# Nanobody designs against a Halobaculum pyridoxamine 5'-phosphate oxidase family protein

Target, possibly one domain of the protein: MTHRTGDVDALVDNEMSETALEAALREHGTGVLSLANDGEAYAIPVSFGYDGERCYFVFIGYHEPSTKSTFAESTERATLTVYDVDGRDDWHSVNVRGRLTKLGEDDWTAAREAIGDNGWYPGLFRGADPRGRVDLWALEVEELTGYESA

Starting nanobody, numbered sequentially rather than by an antibody scheme: QVQLVESVGGLVQPGDSLRLSCAASGPGFEKLGIAWFRQVPGKEREFVSHISKDGRTYYADSVEGRFTISRDSAKRTVYLQMNTLAPEDTAAYYCAAMKGAEYLYFVEQMMASWGQGTLVTVSS

Predicted structure:
Amino acid sequence: MTHRTGDVDALVDNEMSETALEAALREHGTGVLSLANDGEAYAIPVSFGYDGERCYFVFIGYHEPSTKSTFAESTERATLTVYDVDGRDDWHSVNVRGRLTKLGEDDWTAAREAIGDNGWYPGLFRGADPRGRVDLWALEVEELTGYESA
Amino acid sequence: QVQLVESVGGLVQPGDSLRLSCAASGPGFEKLGIAWFRQVPGKEREFVSHISKDGRTYYADSVEGRFTISRDSAKRTVYLQMNTLAPEDTAAYYCAAMKGAEYLYFVEQMMASWGQGTLVTVSS
């Protein structure tokens, strides 16, 4: 009688460790931010920075109200999903859940540093010359979970 | 923290040229992008030009072809050569330093340090 211990261990061991979760957030610079307003979901790709306690986002836009701004203002708890899939057996997925807060002037120094360390925003190129407003938001990390391939 | 000091601006005629400099003191100049912004009184500050730590340059559409930004690492200075000046170029000009996230080169809130500003007036 032979048990296949490897199959069971692989299922149990797919949960990411705290060290792996932290590494994923520091290595990635993009993800999907999920917002909510009155039961309607709105998800946007974002660039973010991470400082160990918060994820920071720069919303580039102007002219009120935008859909992004309206949903962010109405969202009490948001989810940031960060994932990477290189193949069927080479992937990970991390969910960051917490309170979403619009930041003021006192927070810009910390946000600037976190975004500068690991933020990336692929849509910003030469020729962009917005005179609009830039808003800074943070997701307080309250719950951090993730799974990965064996 | 790096400190930034702009050169004296000036009063010039339409069609004239003027060169501004932004001198940096303190550690880390080699790791910083330097931008120029300008502000007409009563209006929002607007992006003019940026030069990355690696020498890549960016320009607002309104100044491209007329303005040239450059940096001199030995003198720890960034220059803005402004040619073919027009009355609409009248503004206070500010240099600013940015660390990292160079894709946000035009976002004033991402600048960590600012100069005090220098006035450029183009008479009409």

All structures and binding outcomes below were computed, and none was measured experimentally.

## 1. L104->T/F106->L

This pair of CDR3 mutations greatly reduced predicted binding relative to the starting nanobody, which remained the template. Binder L104 had rested against target strand residue V58, and F106 against target loop residue P130. The design could not be placed reliably. Both side chains became smaller, so lost nonpolar contact may have been responsible.

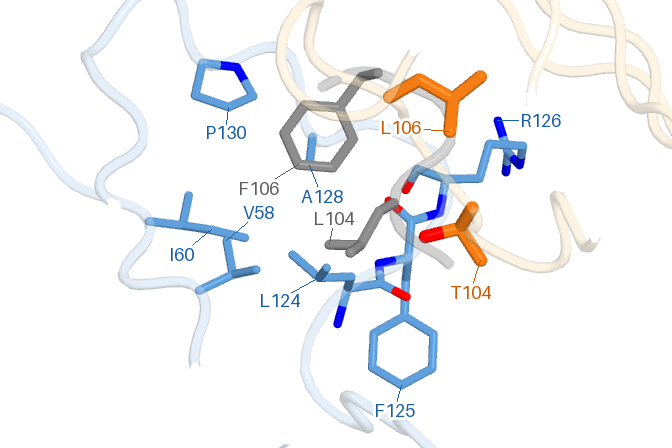
L104->T/F106->L overlaid on the template pose near target V58 and P130, with old side chains gray, new ones orange and target residues blue. In every panel, a dashed line is a polar contact in that particular model; some don't hold up in repeat predictions, and the text doesn't count them.

## 2. A101->T/Y103->W

Predicted binding was essentially unchanged, and the template was kept. Binder A101 had only grazed target I115 and G116, whereas threonine lay against W120. Tryptophan at 103 retained tyrosine's contacts with target W120 and Y121 and reached P122, but touched S47 without the former hydrogen bond. The gains and losses may have cancelled.

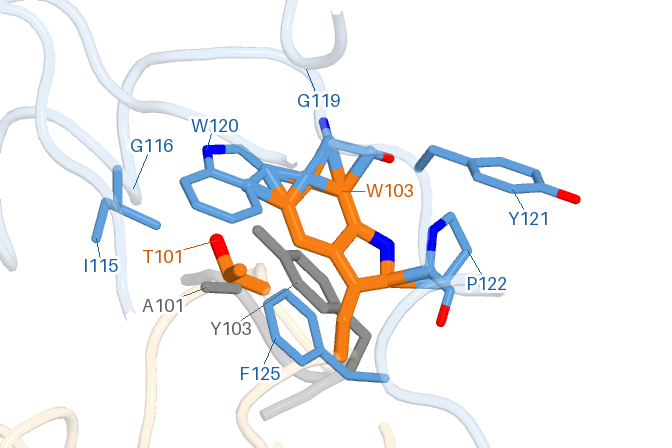
A101->T/Y103->W beside target W120, Y121 and P122.

## 3. Q109->E

With this mutation, predicted affinity fell sharply. Binder Q109 had lain against target helix residue W108 and made a backbone hydrogen bond with R112, but the glutamate design had no dependable pose. Since the two side chains are similar in shape, the added charge or the loss of the amide's hydrogen-bond donor was the likely cause.

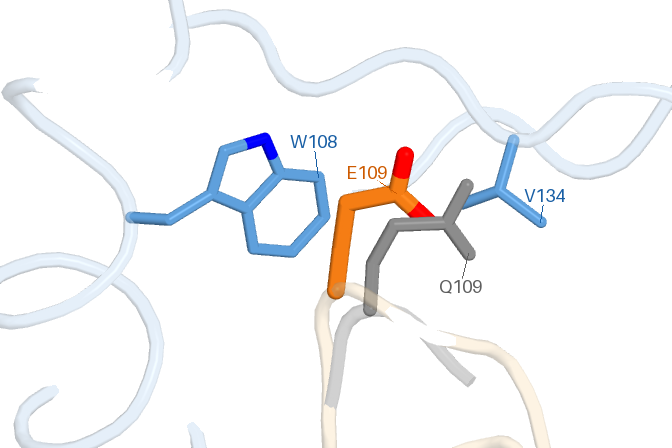
Q109->E overlaid on the template pose near target W108 and V134.

## 4. G100->W/F106->N

The design was far less likely to bind, by the model, and its position on the target was uncertain. Binder G100 had made marginal contact with target G116, where tryptophan may have been too bulky. Asparagine also removed the aromatic ring that had met target P130. Either mutation could have accounted for the result.

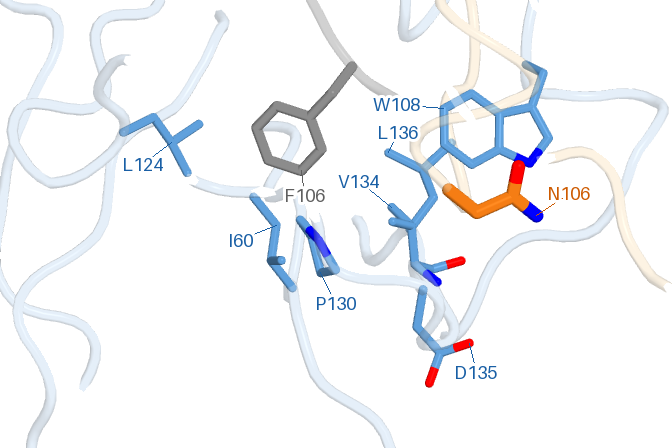
F106->N overlaid on the template pose near target I60, P130 and V134.

## 5. M111->Q

Glutamine at 111 was expected to hurt considerably, and no credible pose emerged. Binder M111 had only brushed target R112, so direct contacts did not explain the loss. A nonpolar side chain here may have helped to support CDR3 itself.

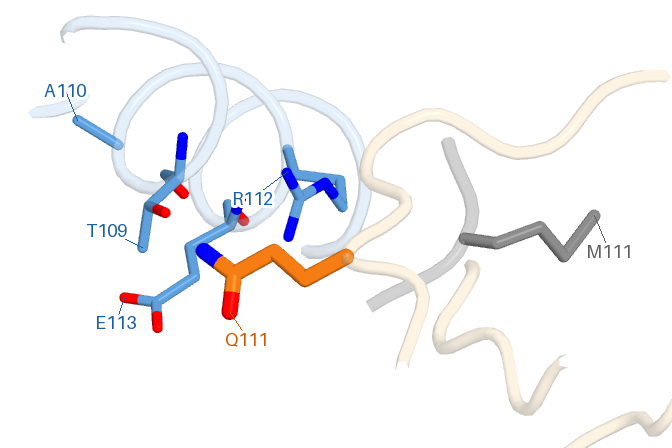
M111->Q overlaid on the template pose near target T109, R112 and E113.

## 6. M111->P

Proline likewise underperformed badly in silico and left the complex poorly defined. Methionine's faint contact with target R112 again offered little explanation. Proline restricts the backbone and removes its amide hydrogen, which could have distorted the loop.

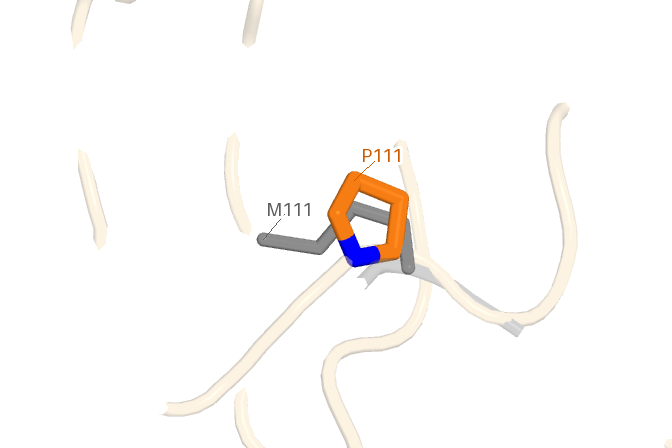
M111->P overlaid on the template pose, with no target residue close enough to be drawn.

## 7. L104->F/Q109->I

Predicted binding was greatly reduced, and the nanobody could not be positioned with confidence. Phenylalanine added bulk where leucine had met target V58, while isoleucine replaced the amide beside target W108 with a branched hydrocarbon. Greater hydrophobicity apparently did not suffice, although the two effects were not separable.

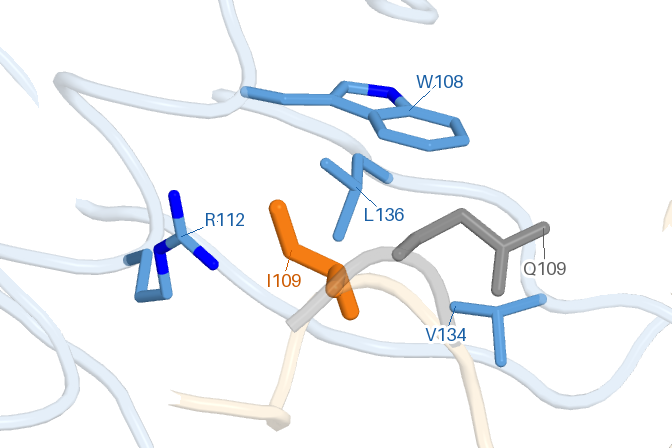
Q109->I near target W108, R112, V134 and L136.

## 8. Q109->N

Shortening this side chain caused a steep fall in predicted affinity, with no reliable pose. Asparagine kept the amide but lacked one methylene group, suggesting that glutamine's reach alongside target W108 mattered as well as its chemistry.

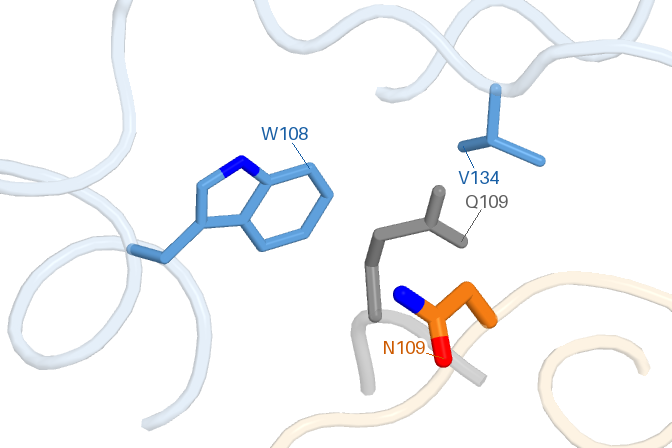
Q109->N overlaid on the template pose near target W108 and V134.

## 9. L104->Y/Q109->V

This design underperformed the template in silico, though less severely than design 7. Its pose was also uncertain, so contacts could not explain the difference. Tyrosine may have been too large for leucine's place against target V58, and valine lacked both the length and the amide of the glutamine beside target W108.

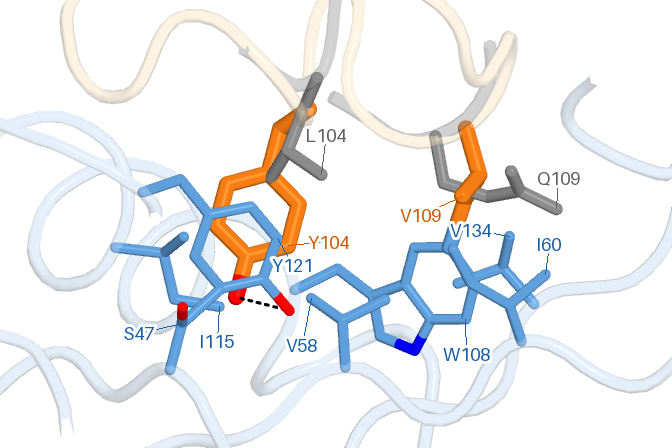
L104->Y/Q109->V near target V58, W108 and V134.

## 10. Y103->D

Aspartate left predicted binding about the same and was not carried forward. The pose shifted, and binder residue 103 exchanged target S47, W120 and Y121 for P122, G123 and F125, hydrogen bonding to the G123 backbone. Binder K99 gained salt bridges with target E113 and D117, and binder L104 met target F125. These contacts may have compensated for the lost ring.

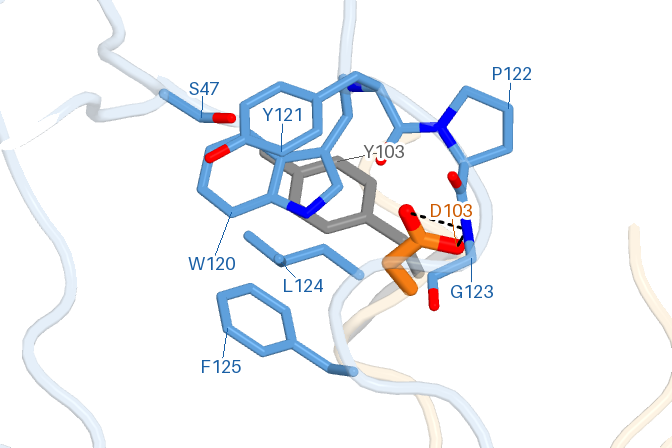
Y103->D among target S47, W120, P122, G123 and F125.

## 11. Q109->W

By the model, tryptophan made binding much less likely, and no trustworthy pose remained. Its large ring probably could not fit the space glutamine had occupied beside target W108. Single mutations to charged, shorter and bulkier residues had now all been unfavorable here.

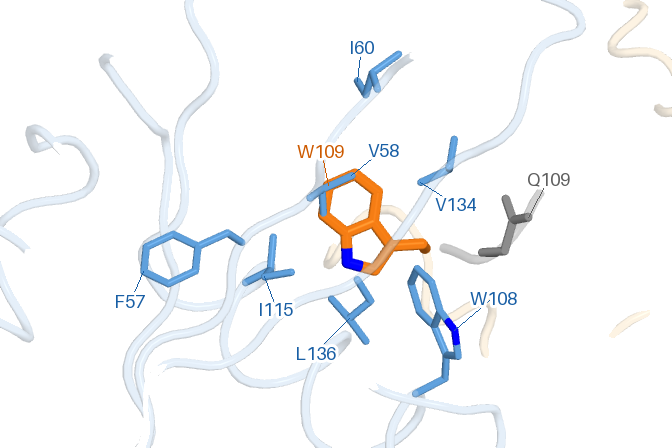
Q109->W overlaid on the template pose near target V58, I60, W108 and V134.

## 12. A101->G/Y103->H

Predicted affinity rose substantially, and this design became the template. Like tyrosine, binder H103 hydrogen bonded to target S47 and lay against W120, but it also fitted against S47 and exchanged Y121 for F125. Binder G101 grazed target I115 and W120 rather than I115 and G116, and binder F106 gained contact with target A128. A smaller polar ring and a more flexible backbone may have let the loop seat better, but neither mutation was tested alone.

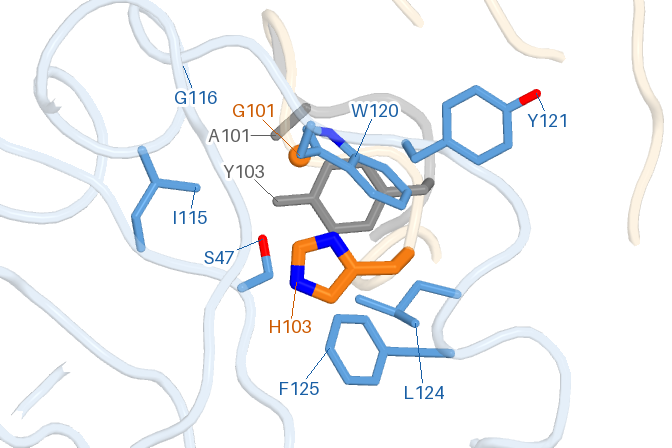
A101->G/Y103->H near target S47, I115, W120 and F125.

## 13. G100->L/Q109->Y

Against the new template, these mutations were expected to hurt greatly, and the binding geometry was unresolved. Leucine added a side chain where glycine had skimmed target G116, and tyrosine replaced glutamine beside target W108. Crowding at either site was plausible.

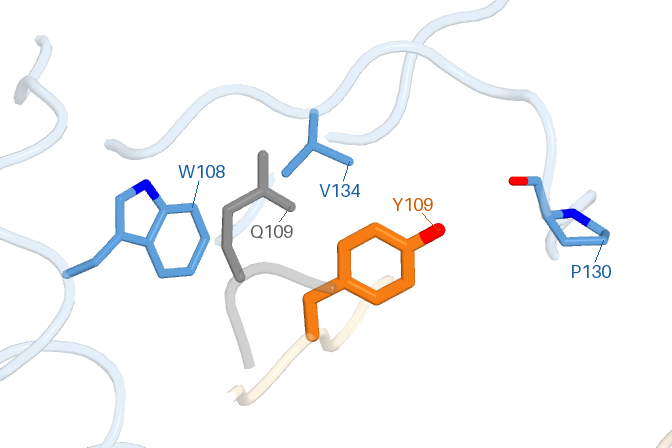
Q109->Y overlaid on the template pose near target W108, P130 and V134.

## 14. Q109->M/A112->D

The pair underperformed by a wide margin in silico and gave no convincing pose. Methionine approximated glutamine's length beside target W108 but lacked its amide. Binder A112 had lightly touched target R112, and any attraction between aspartate and that arginine was apparently insufficient to rescue the design.

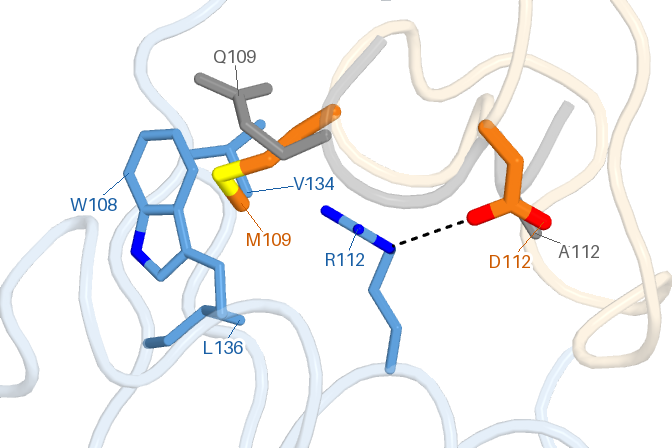
Q109->M/A112->D near target W108, R112 and V134.

## 15. M111->Y

Predicted binding improved, and the mutation joined G101 and H103 in the template. Tyrosine, like methionine, made only glancing contact with target R112. Neighboring binder A112, however, settled against that arginine, while binder framework residue F47 lost contact with target P130. The benefit was probably indirect: a large, mostly nonpolar side chain may have supported the loop in a way that glutamine and proline could not.

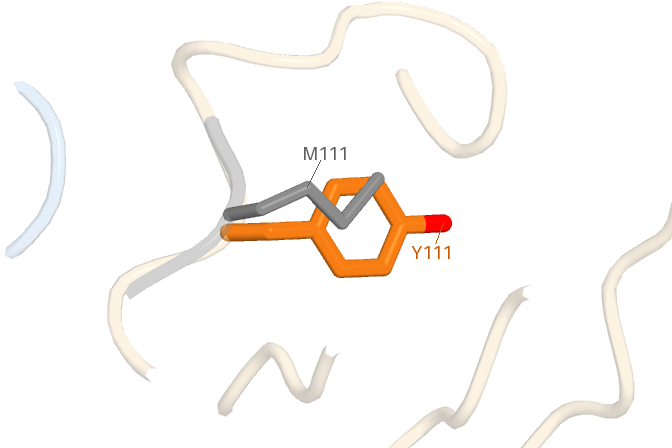
M111->Y, with no target residue close enough to be drawn.

## 16. G100->V/L104->Q

Predicted affinity dropped markedly, and the template was retained. Binder V100 remained at the edge of target G116, but Q104 met Y121 instead of V58. The pose shifted, and binder H103 lost its hydrogen bond to target S47 and its contacts with W120 and F125. Binder K99 gained salt bridges with target E113 and D117, and binder Y105 met target F125, but these apparently did not compensate.

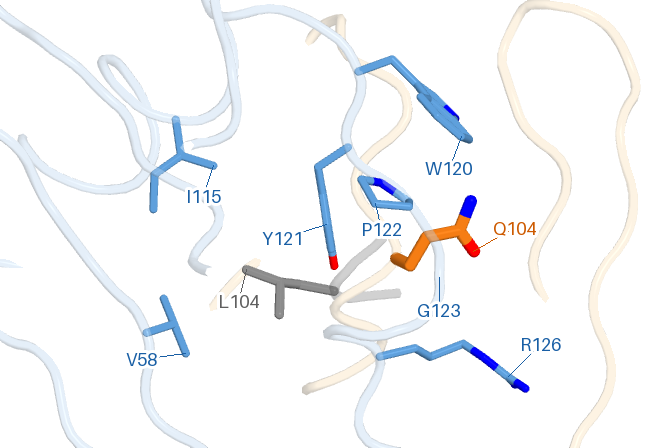
L104->Q near target V58, W120 and Y121.

## Final design and target preferences

Design 15, carrying A101->G/Y103->H/M111->Y, was the best overall. It far outperformed the starting nanobody in silico, although its predicted interface was only moderately confident.

Final sequence: QVQLVESVGGLVQPGDSLRLSCAASGPGFEKLGIAWFRQVPGKEREFVSHISKDGRTYYADSVEGRFTISRDSAKRTVYLQMNTLAPEDTAAYYCAAMKGGEHLYFVEQMYASWGQGTLVTVSS

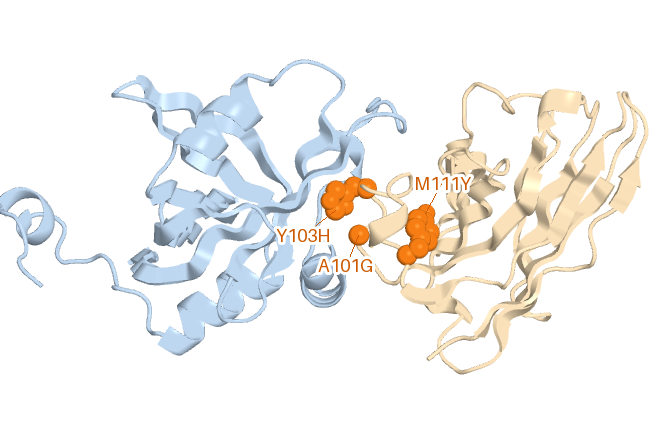
The final complex, with the target pale blue, the binder pale orange and the mutated side chains as orange spheres.

The predictions favored a largely nonpolar CDR3 surface with a few well-placed polar groups. Binder L104 and V107 met target strand residues V58 and V134, F106 covered target I60, A128 and P130, and M110 lay against target helix residues R112 and I115. Binder A112 also contacted target R112. V107 and M110 were never varied, so their preferences remained unknown.

Position 109 favored glutamine, lying beside target W108 with a backbone hydrogen bond to R112, and every design that replaced it lost predicted affinity. Position 103 tolerated varied side chains but did best with histidine, accompanied by G101, which hydrogen bonded to target S47 and contacted W120 and F125. Position 111 favored tyrosine despite little direct contact.

The predictions argued against replacing Q109 or placing glutamine or proline at 111. They also favored keeping glycine at 100, leucine at 104 and phenylalanine at 106, although these positions were changed only in paired mutations. New salt bridges in a shifted pose brought no net predicted gain.